# Minibinder variants against a UspA domain-containing protein

The target was a UspA domain-containing protein from Burkholderiaceae.

Target sequence: MLKLLVPVGQSQRSLQAVRHAAFLYHERCASEVVLVNVQPPLESTRLEAFHSLAKLRQIEHDFSEGELAQAIGILKDADVKYSVAMKVGPIADAIAACATENGCDEIVVVAPRRDPVHALTHCFHRSILDRLVRIASVPVTAVR

Starting minibinder: MLVYVIFKNPDQVRVTIFDARKASLSEIRRYAREMASRLRKRRYPYMYVIVKNGRVIEVERYR

Modelled complex:
């Protein structure tokens, strides 16, 4: 049985991947789900003073926390064994590292808006998915 | 070099993507068979297709 890593907070569609992980858990394909929320590094841009940087981090945290809470709700309602990891950094790198650190066997993400087969086999460029597949030590599953 | 395992039924598609530098073809085939076996226990028999270098190298179809 697989230990799944599911990134949350990357887009509004992240919850589709969470629901798929819950399905795999109930089908006994998975034994545990790790939710990872990654905040990109907040770069100091000289637009704001140091105090404004703290405020920007709080806004990003509040947004990510909302999607994370919904993901946790889905897993709780489905009686899924889960844990939560919080990361800051480049998104694909943080996800890949989190998978390794937690002994995950597979990463589950939401497919591009188009058919994942067509998008992945015809044009696979400049996406977080492409980088993640290259750097992760485990396979990546894209669902629709 | 990427290898795609595509699981399909009438309403759903999922694609598992392997880096051939990190997973052997025999490991990928084993993954596909095990996943298909578990998914078959539900009402969605499907097919899986393994694609390497833009070429279909395996097709398995279930009722």
């Amino acid at each position: 049985m697989l230990k799944l890593l599911v990134p949350v907070g990357q887009s509004q569609r992240s919850l589709q991947a969470v629901r798929h992980a819950a399905f795999l858990y109930h089908e006994r394909c998975a034994s545990e789900v790790v939710l990872v929320n990654v905040q990109p590094p907040l770069e100091s841009t000289r637009l704001e003073a140091f105090h404004s940087l703290a405020k920007l981090r709080q806004i990003e945290h509040d947004f990510s926390e909302g999607e994370l809470a919904q993901a946790i709700g889905i897993l709780k309602d489905a009686d899924v064994k889960y844990s939560v990891a919080m990361k800051v950094g480049p998104i694909a790198d943080a996800i890949a590292a989190c998978a390794t650190e937690n002994g995950c066997d597979e990463i589950v993400v939401v497919a591009p808006r188009r058919d994942p087969v067509h998008a992945l086999t015809h044009c696979f460029h400049r996406s977080i998915l492409d980088r993640l597949v290259r750097i992760a030590s485990v396979p990546v599953t894209a669902v629709r | 070099m990427l290898v795609y395992v595509i699981f399909k039924n009438p309403d759903q598609v999922r694609v598992t993507i392997f880096d051939a530098r990190k997973a052997s073809l025999s490991e990928i085939r084993r993954y596909a068979r095990e996943m298909a076996s578990r998914l078959r226990k539900r009402r969605y028999p499907y097919m899986y297709v393994i694609v390497k270098n833009g070429r279909v190298i395996e097709v398995e179809r279930y009722r």

All structures and binding effects here come from computation, not from measurement.

## Y31H

Y31, in the binder's first helix, lay against target E106 and hydrogen-bonded to it. The histidine variant scored far below the starting design, which served as the first baseline. No reliable binding pose emerged, perhaps because the shorter histidine could not reach E106.

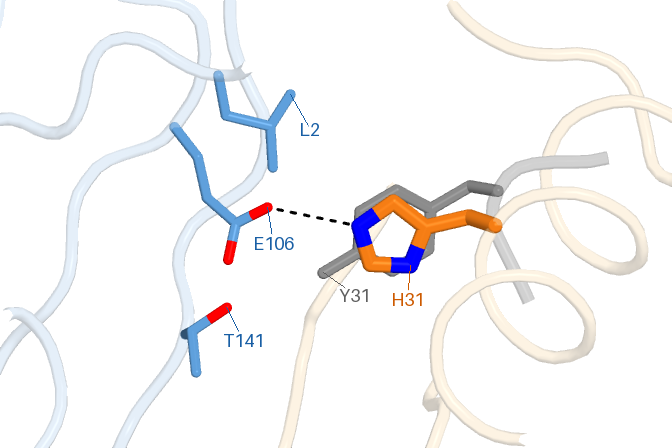
Y31H beside target E106 and T141, with the old side chain gray, the new one orange and target residues blue. Only one of the repeated predictions is pictured each time, with dashes for its possible hydrogen bonds; the text goes by what most predictions agree on, which may be fewer bonds.

## V13N/D19W

Both mutations fell in the binder's second strand, where V13 grazed target P116 and A142 through R144, and D19 grazed target V133 and R134. The pair was predicted to be severely damaging. The binder could not be placed with confidence, and neither mutation can be blamed individually.

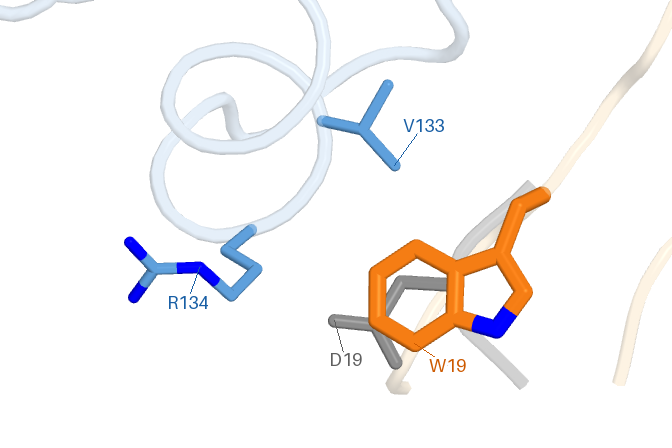
D19W overlaid on the baseline pose, near target V133 and R134.

## I17F/D19W

Here D19W accompanied a mutation at I17, which nestled against target L129 and V133 and shared a backbone hydrogen bond with V140. This variant ranked lower than the baseline.

F17 kept V133 and V140 but traded L129 for target P116, V117 and L120, while W19 engaged V133 and R134. Binder R14 lost its bonds to target E106 and T141, suggesting that the bulky rings shifted the strand.

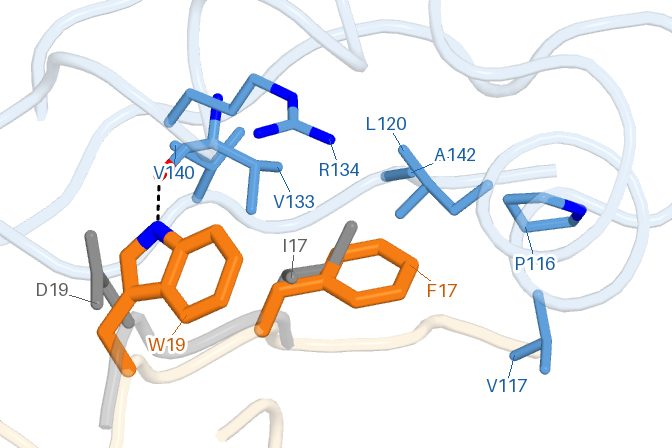
I17F/D19W among target P116, V117, L120, V133 and R134.

## V13E

Binder V13, which only brushed target R144 and its surroundings, became glutamate. The mutation was computed to be favorable and joined the baseline. E13 formed both a salt bridge and a backbone hydrogen bond with R144, so a complementary charge probably helped secure this end of the strand.

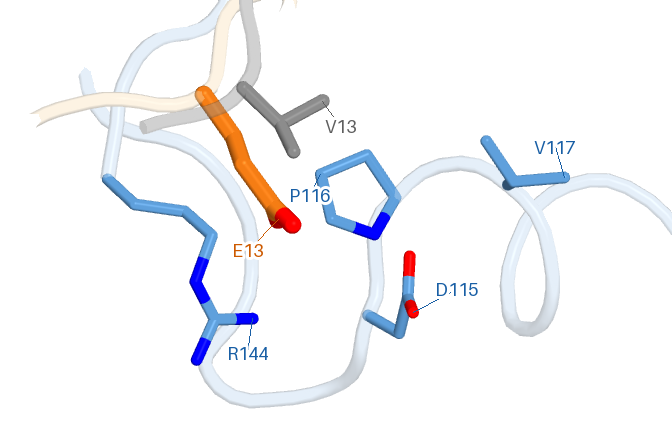
V13E near target D115, P116, V117 and R144.

## V15I/T16V

Midway along the second strand, V15 paired its backbone with target A142, and T16 hydrogen-bonded to target T141. Mutating both gave a variant that ranked much lower, with no dependable pose. Valine lacks threonine's hydroxyl, and isoleucine adds bulk, so either change could have disturbed the pairing.

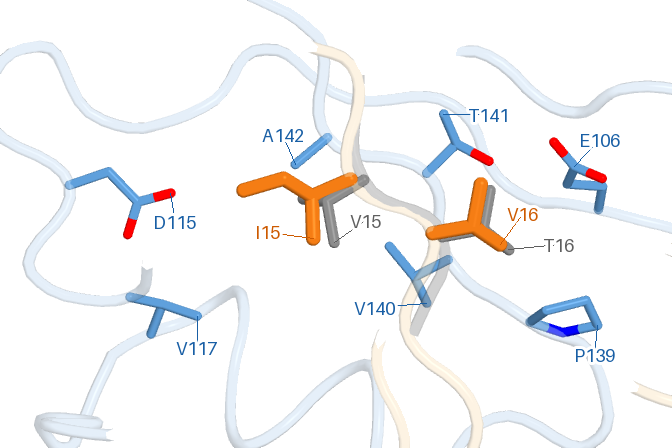
V15I/T16V alongside target P139, V140, T141 and A142.

## V49E/Y62L

Neither V49, in the binder's third strand, nor Y62, in a loop, had a consistent target contact. The double mutant scored above the baseline, and both mutations were kept. The new residues made no consistent contact either, so the interface does not explain the gain.

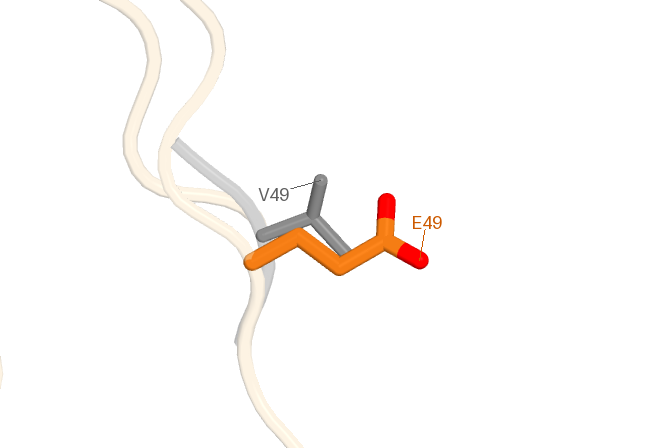
V49E, with no target residue near enough to draw.

## I17Y

Tyrosine replaced binder I17, the partner of target L129 and V133. This was computed to be unfavorable. Y17 retained V133 and the backbone bond to V140 but lost L129, and binder T16, K22 and L39 also lost contacts. As the phenylalanine variant hinted, this hydrophobic spot may fit a branched side chain better than a ring.

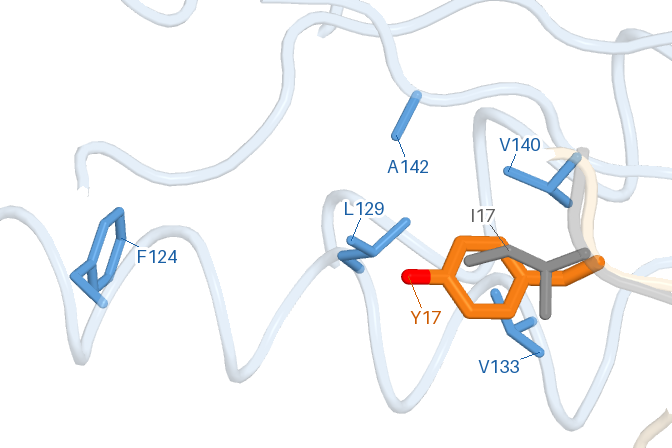
I17Y near target L129, V133 and V140.

## R14H

R14, in the second strand, formed a salt bridge with target E106 and hydrogen bonds with H20 and T141. Histidine was predicted to be advantageous and was carried forward. H14 gave up those polar bonds and rested against target H20, T141 and V143. A compact ring may suit that surface better than a long, flexible arginine.

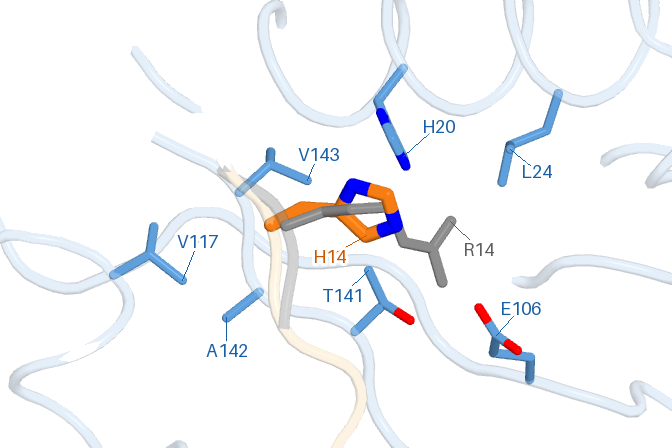
R14H among target H20, E106, T141 and V143.

## F18S

Binder F18, whose ring covered target P139, became serine. The variant fell far below the baseline and yielded no convincing pose. Aromatic rings stack well on proline, and a small polar side chain probably could not replace that packing.

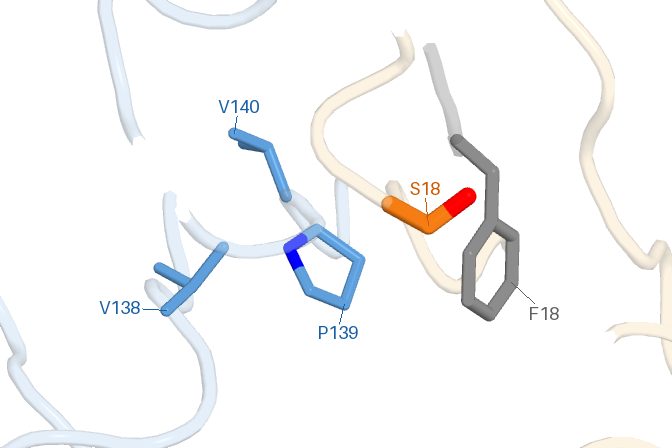
F18S superimposed on the baseline pose, beside target V138, P139 and V140.

## R38V

From the binder's first helix, R38 touched target C29 and hydrogen-bonded to the backbone of R28. Valine ranked lower. It still touched C29, but its side chain cannot donate a hydrogen bond, a plausible cost. Binder L2, E13 and H14 also lost contacts, and a new salt bridge from binder K41 to target E27 apparently did not compensate.

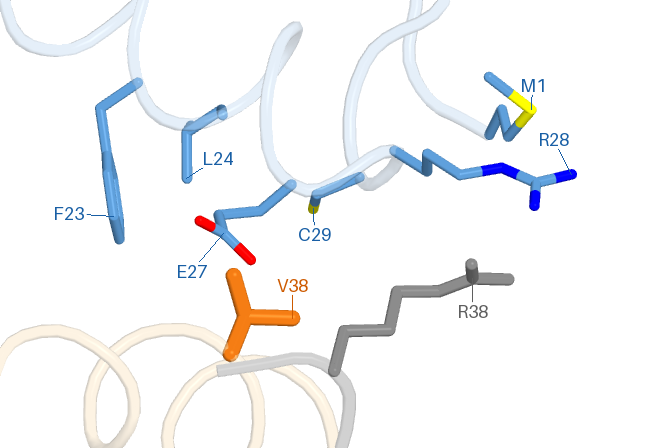
R38V next to target E27, R28 and C29.

## R21E

This mutation reversed the charge of R21, a binder loop residue that skimmed target R134. It scored above the baseline and was retained. E21 had no stable contact of its own, though binder E13 gained a hydrogen bond to the target's V117 backbone and binder R38 settled against target R28. Relief of repulsion between R21 and R134 is a likely explanation.

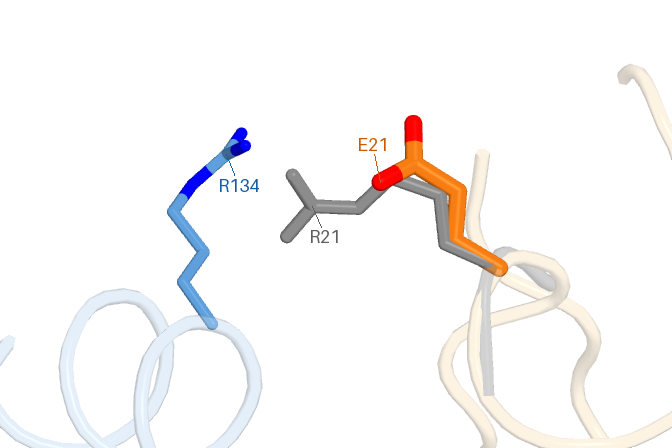
R21E with target R134.

## Y31R

Arginine took the place of binder Y31, which was still bonded to target E106. The change was predicted to be highly damaging, leaving no trustworthy pose. Although arginine could in principle pair with glutamate, this result and the histidine one suggest that tyrosine's particular shape and hydroxyl mattered.

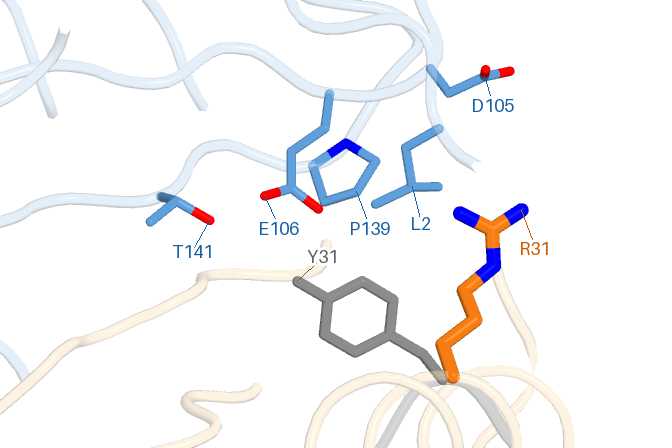
Y31R laid over the baseline pose, near target D105, E106 and T141.

## E13T

By this stage, binder E13 was modelled against target V117, hydrogen-bonding to the backbones of V117 and H118 and to the H118 side chain. Threonine scored far below it. T13 only grazed target R144, and binder I6 lost its contact with H118. The shorter, neutral side chain presumably could not sustain glutamate's bonds.

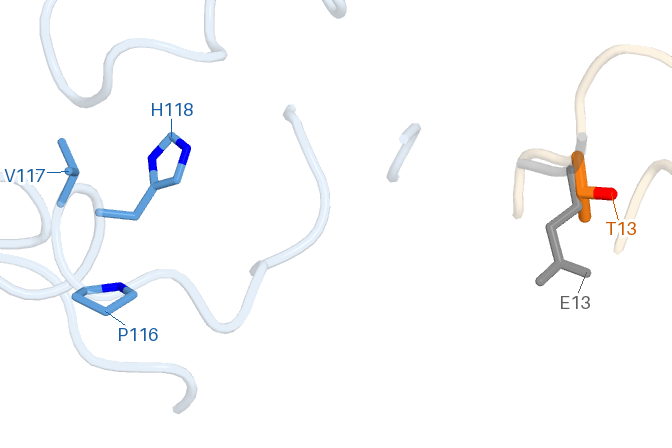
E13T by target P116, V117 and H118.

## R42K

Binder loop residue R42 lay along target E27 and formed a salt bridge with it. A swap to lysine was computed to be unfavorable. Despite its positive charge, K42 held no lasting contact, and binder R38 stopped packing against target R28. Arginine's broad, flat tip may hold E27 better than a single amine does.

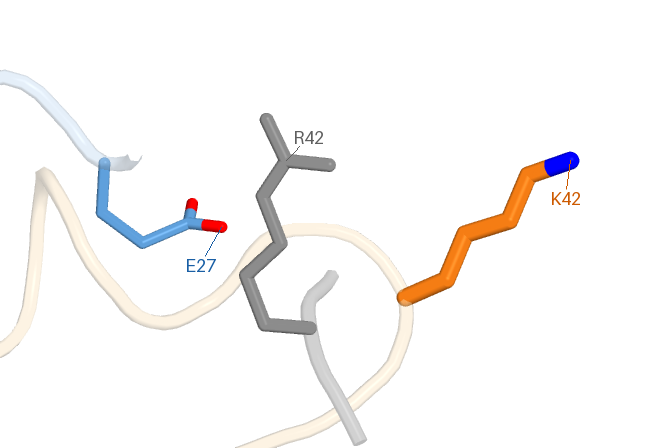
R42K opposite target E27.

## I6K/R42Q

This variant changed I6, a first-strand residue touching target H118, together with R42, the partner of target E27. It ranked far lower than the baseline.

K6 made no regular contact, while Q42 hydrogen-bonded to E27 without a salt bridge. Binder Y4 also lost target L120 and T121, and E13 lost its bond to V117. Either mutation may have contributed.

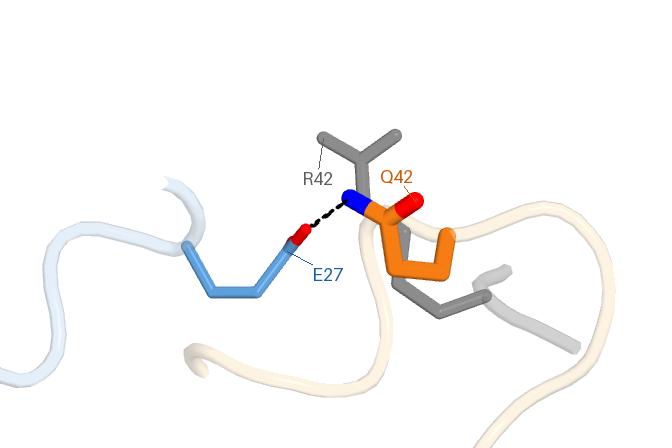
R42Q beside target E27.

## V15Y

Binder V15, now touching target V117 as well as pairing with A142, was enlarged to tyrosine. The mutation was predicted to be damaging. Y15 kept the backbone bond and reached target A111 and D115, but binder Y4 lost L120 and T121, and E13 shifted toward target R144. The ring seems to have won its contacts at its neighbors' expense.

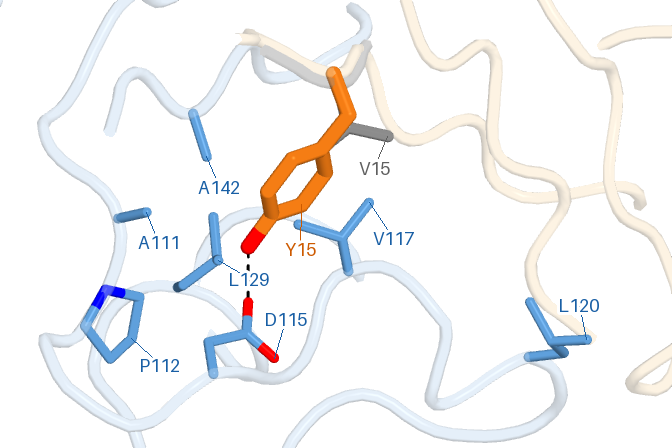
V15Y among target A111, D115, V117 and A142.

## R42Y

Tyrosine was substituted for binder R42 and its salt bridge to target E27. The result scored below the baseline. Y42 found no steady partner, and binder R38 again lost its packing against target R28. Like lysine, tyrosine probably lacked the combination of charge and geometry that suited E27.

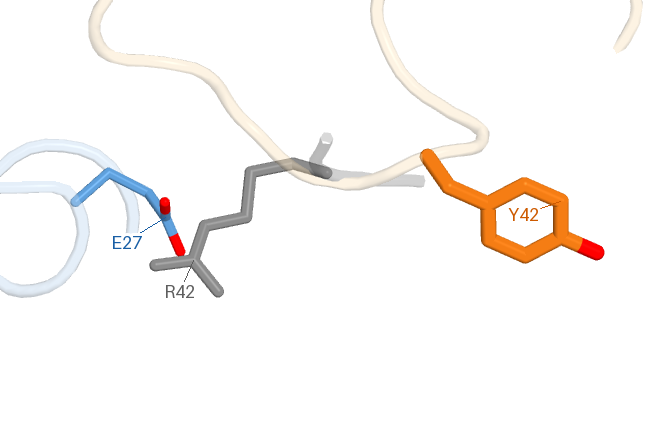
R42Y near target E27.

## E13R

Binder E13, hydrogen-bonded to target V117 and H118, became arginine. This was computed to be strongly unfavorable. R13 made only glancing contacts, and binder Y4 and I6 lost target L120 and H118, respectively. Arginine's side chain donates hydrogen bonds where glutamate's accepts them, and its charge may also have repelled target R144.

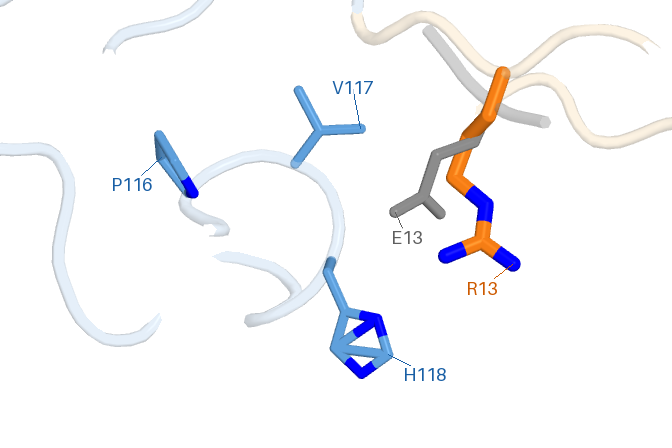
E13R alongside target P116, V117 and H118.

## V13E/R14H/R21E/V49E/Y62L

The best design combined these mutations. It ranked far higher than the start, and its interface was predicted with confidence.

Final sequence: MLVYVIFKNPDQEHVTIFDAEKASLSEIRRYAREMASRLRKRRYPYMYEIVKNGRVIEVERLR

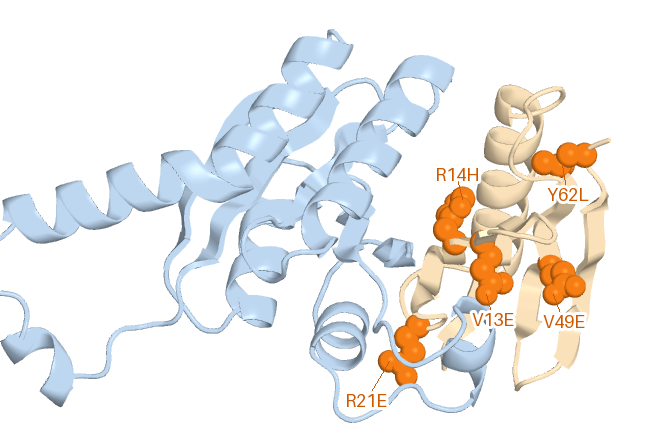
The final complex, with the target pale blue, the binder pale orange and the mutated side chains as orange spheres.

## What this target wants from a binder

The predictions favor a binder strand that pairs with the backbone of target V140 and A142. Along it, they prefer glutamate at 13 for target V117 and H118, histidine at 14 against H20 and V143, and compact hydrophobic residues at 15 and 17. They also support keeping threonine at 16 for target T141, though it was never changed alone, and phenylalanine at 18 over P139.

Beyond the strand, they favor tyrosine at 31 for target E106, arginine at 38 for the R28 backbone and arginine at 42 for E27. Position 21, near target R134, fared better acidic than basic. Binder Y4 and I6 added packing against target H118, L120 and T121 that several lower-ranked variants disrupted.

The changes to avoid, by these predictions, are large rings at 15 or 17, a small polar residue at 18, a short neutral or positive replacement for E13, and even seemingly similar substitutes for Y31 or R42.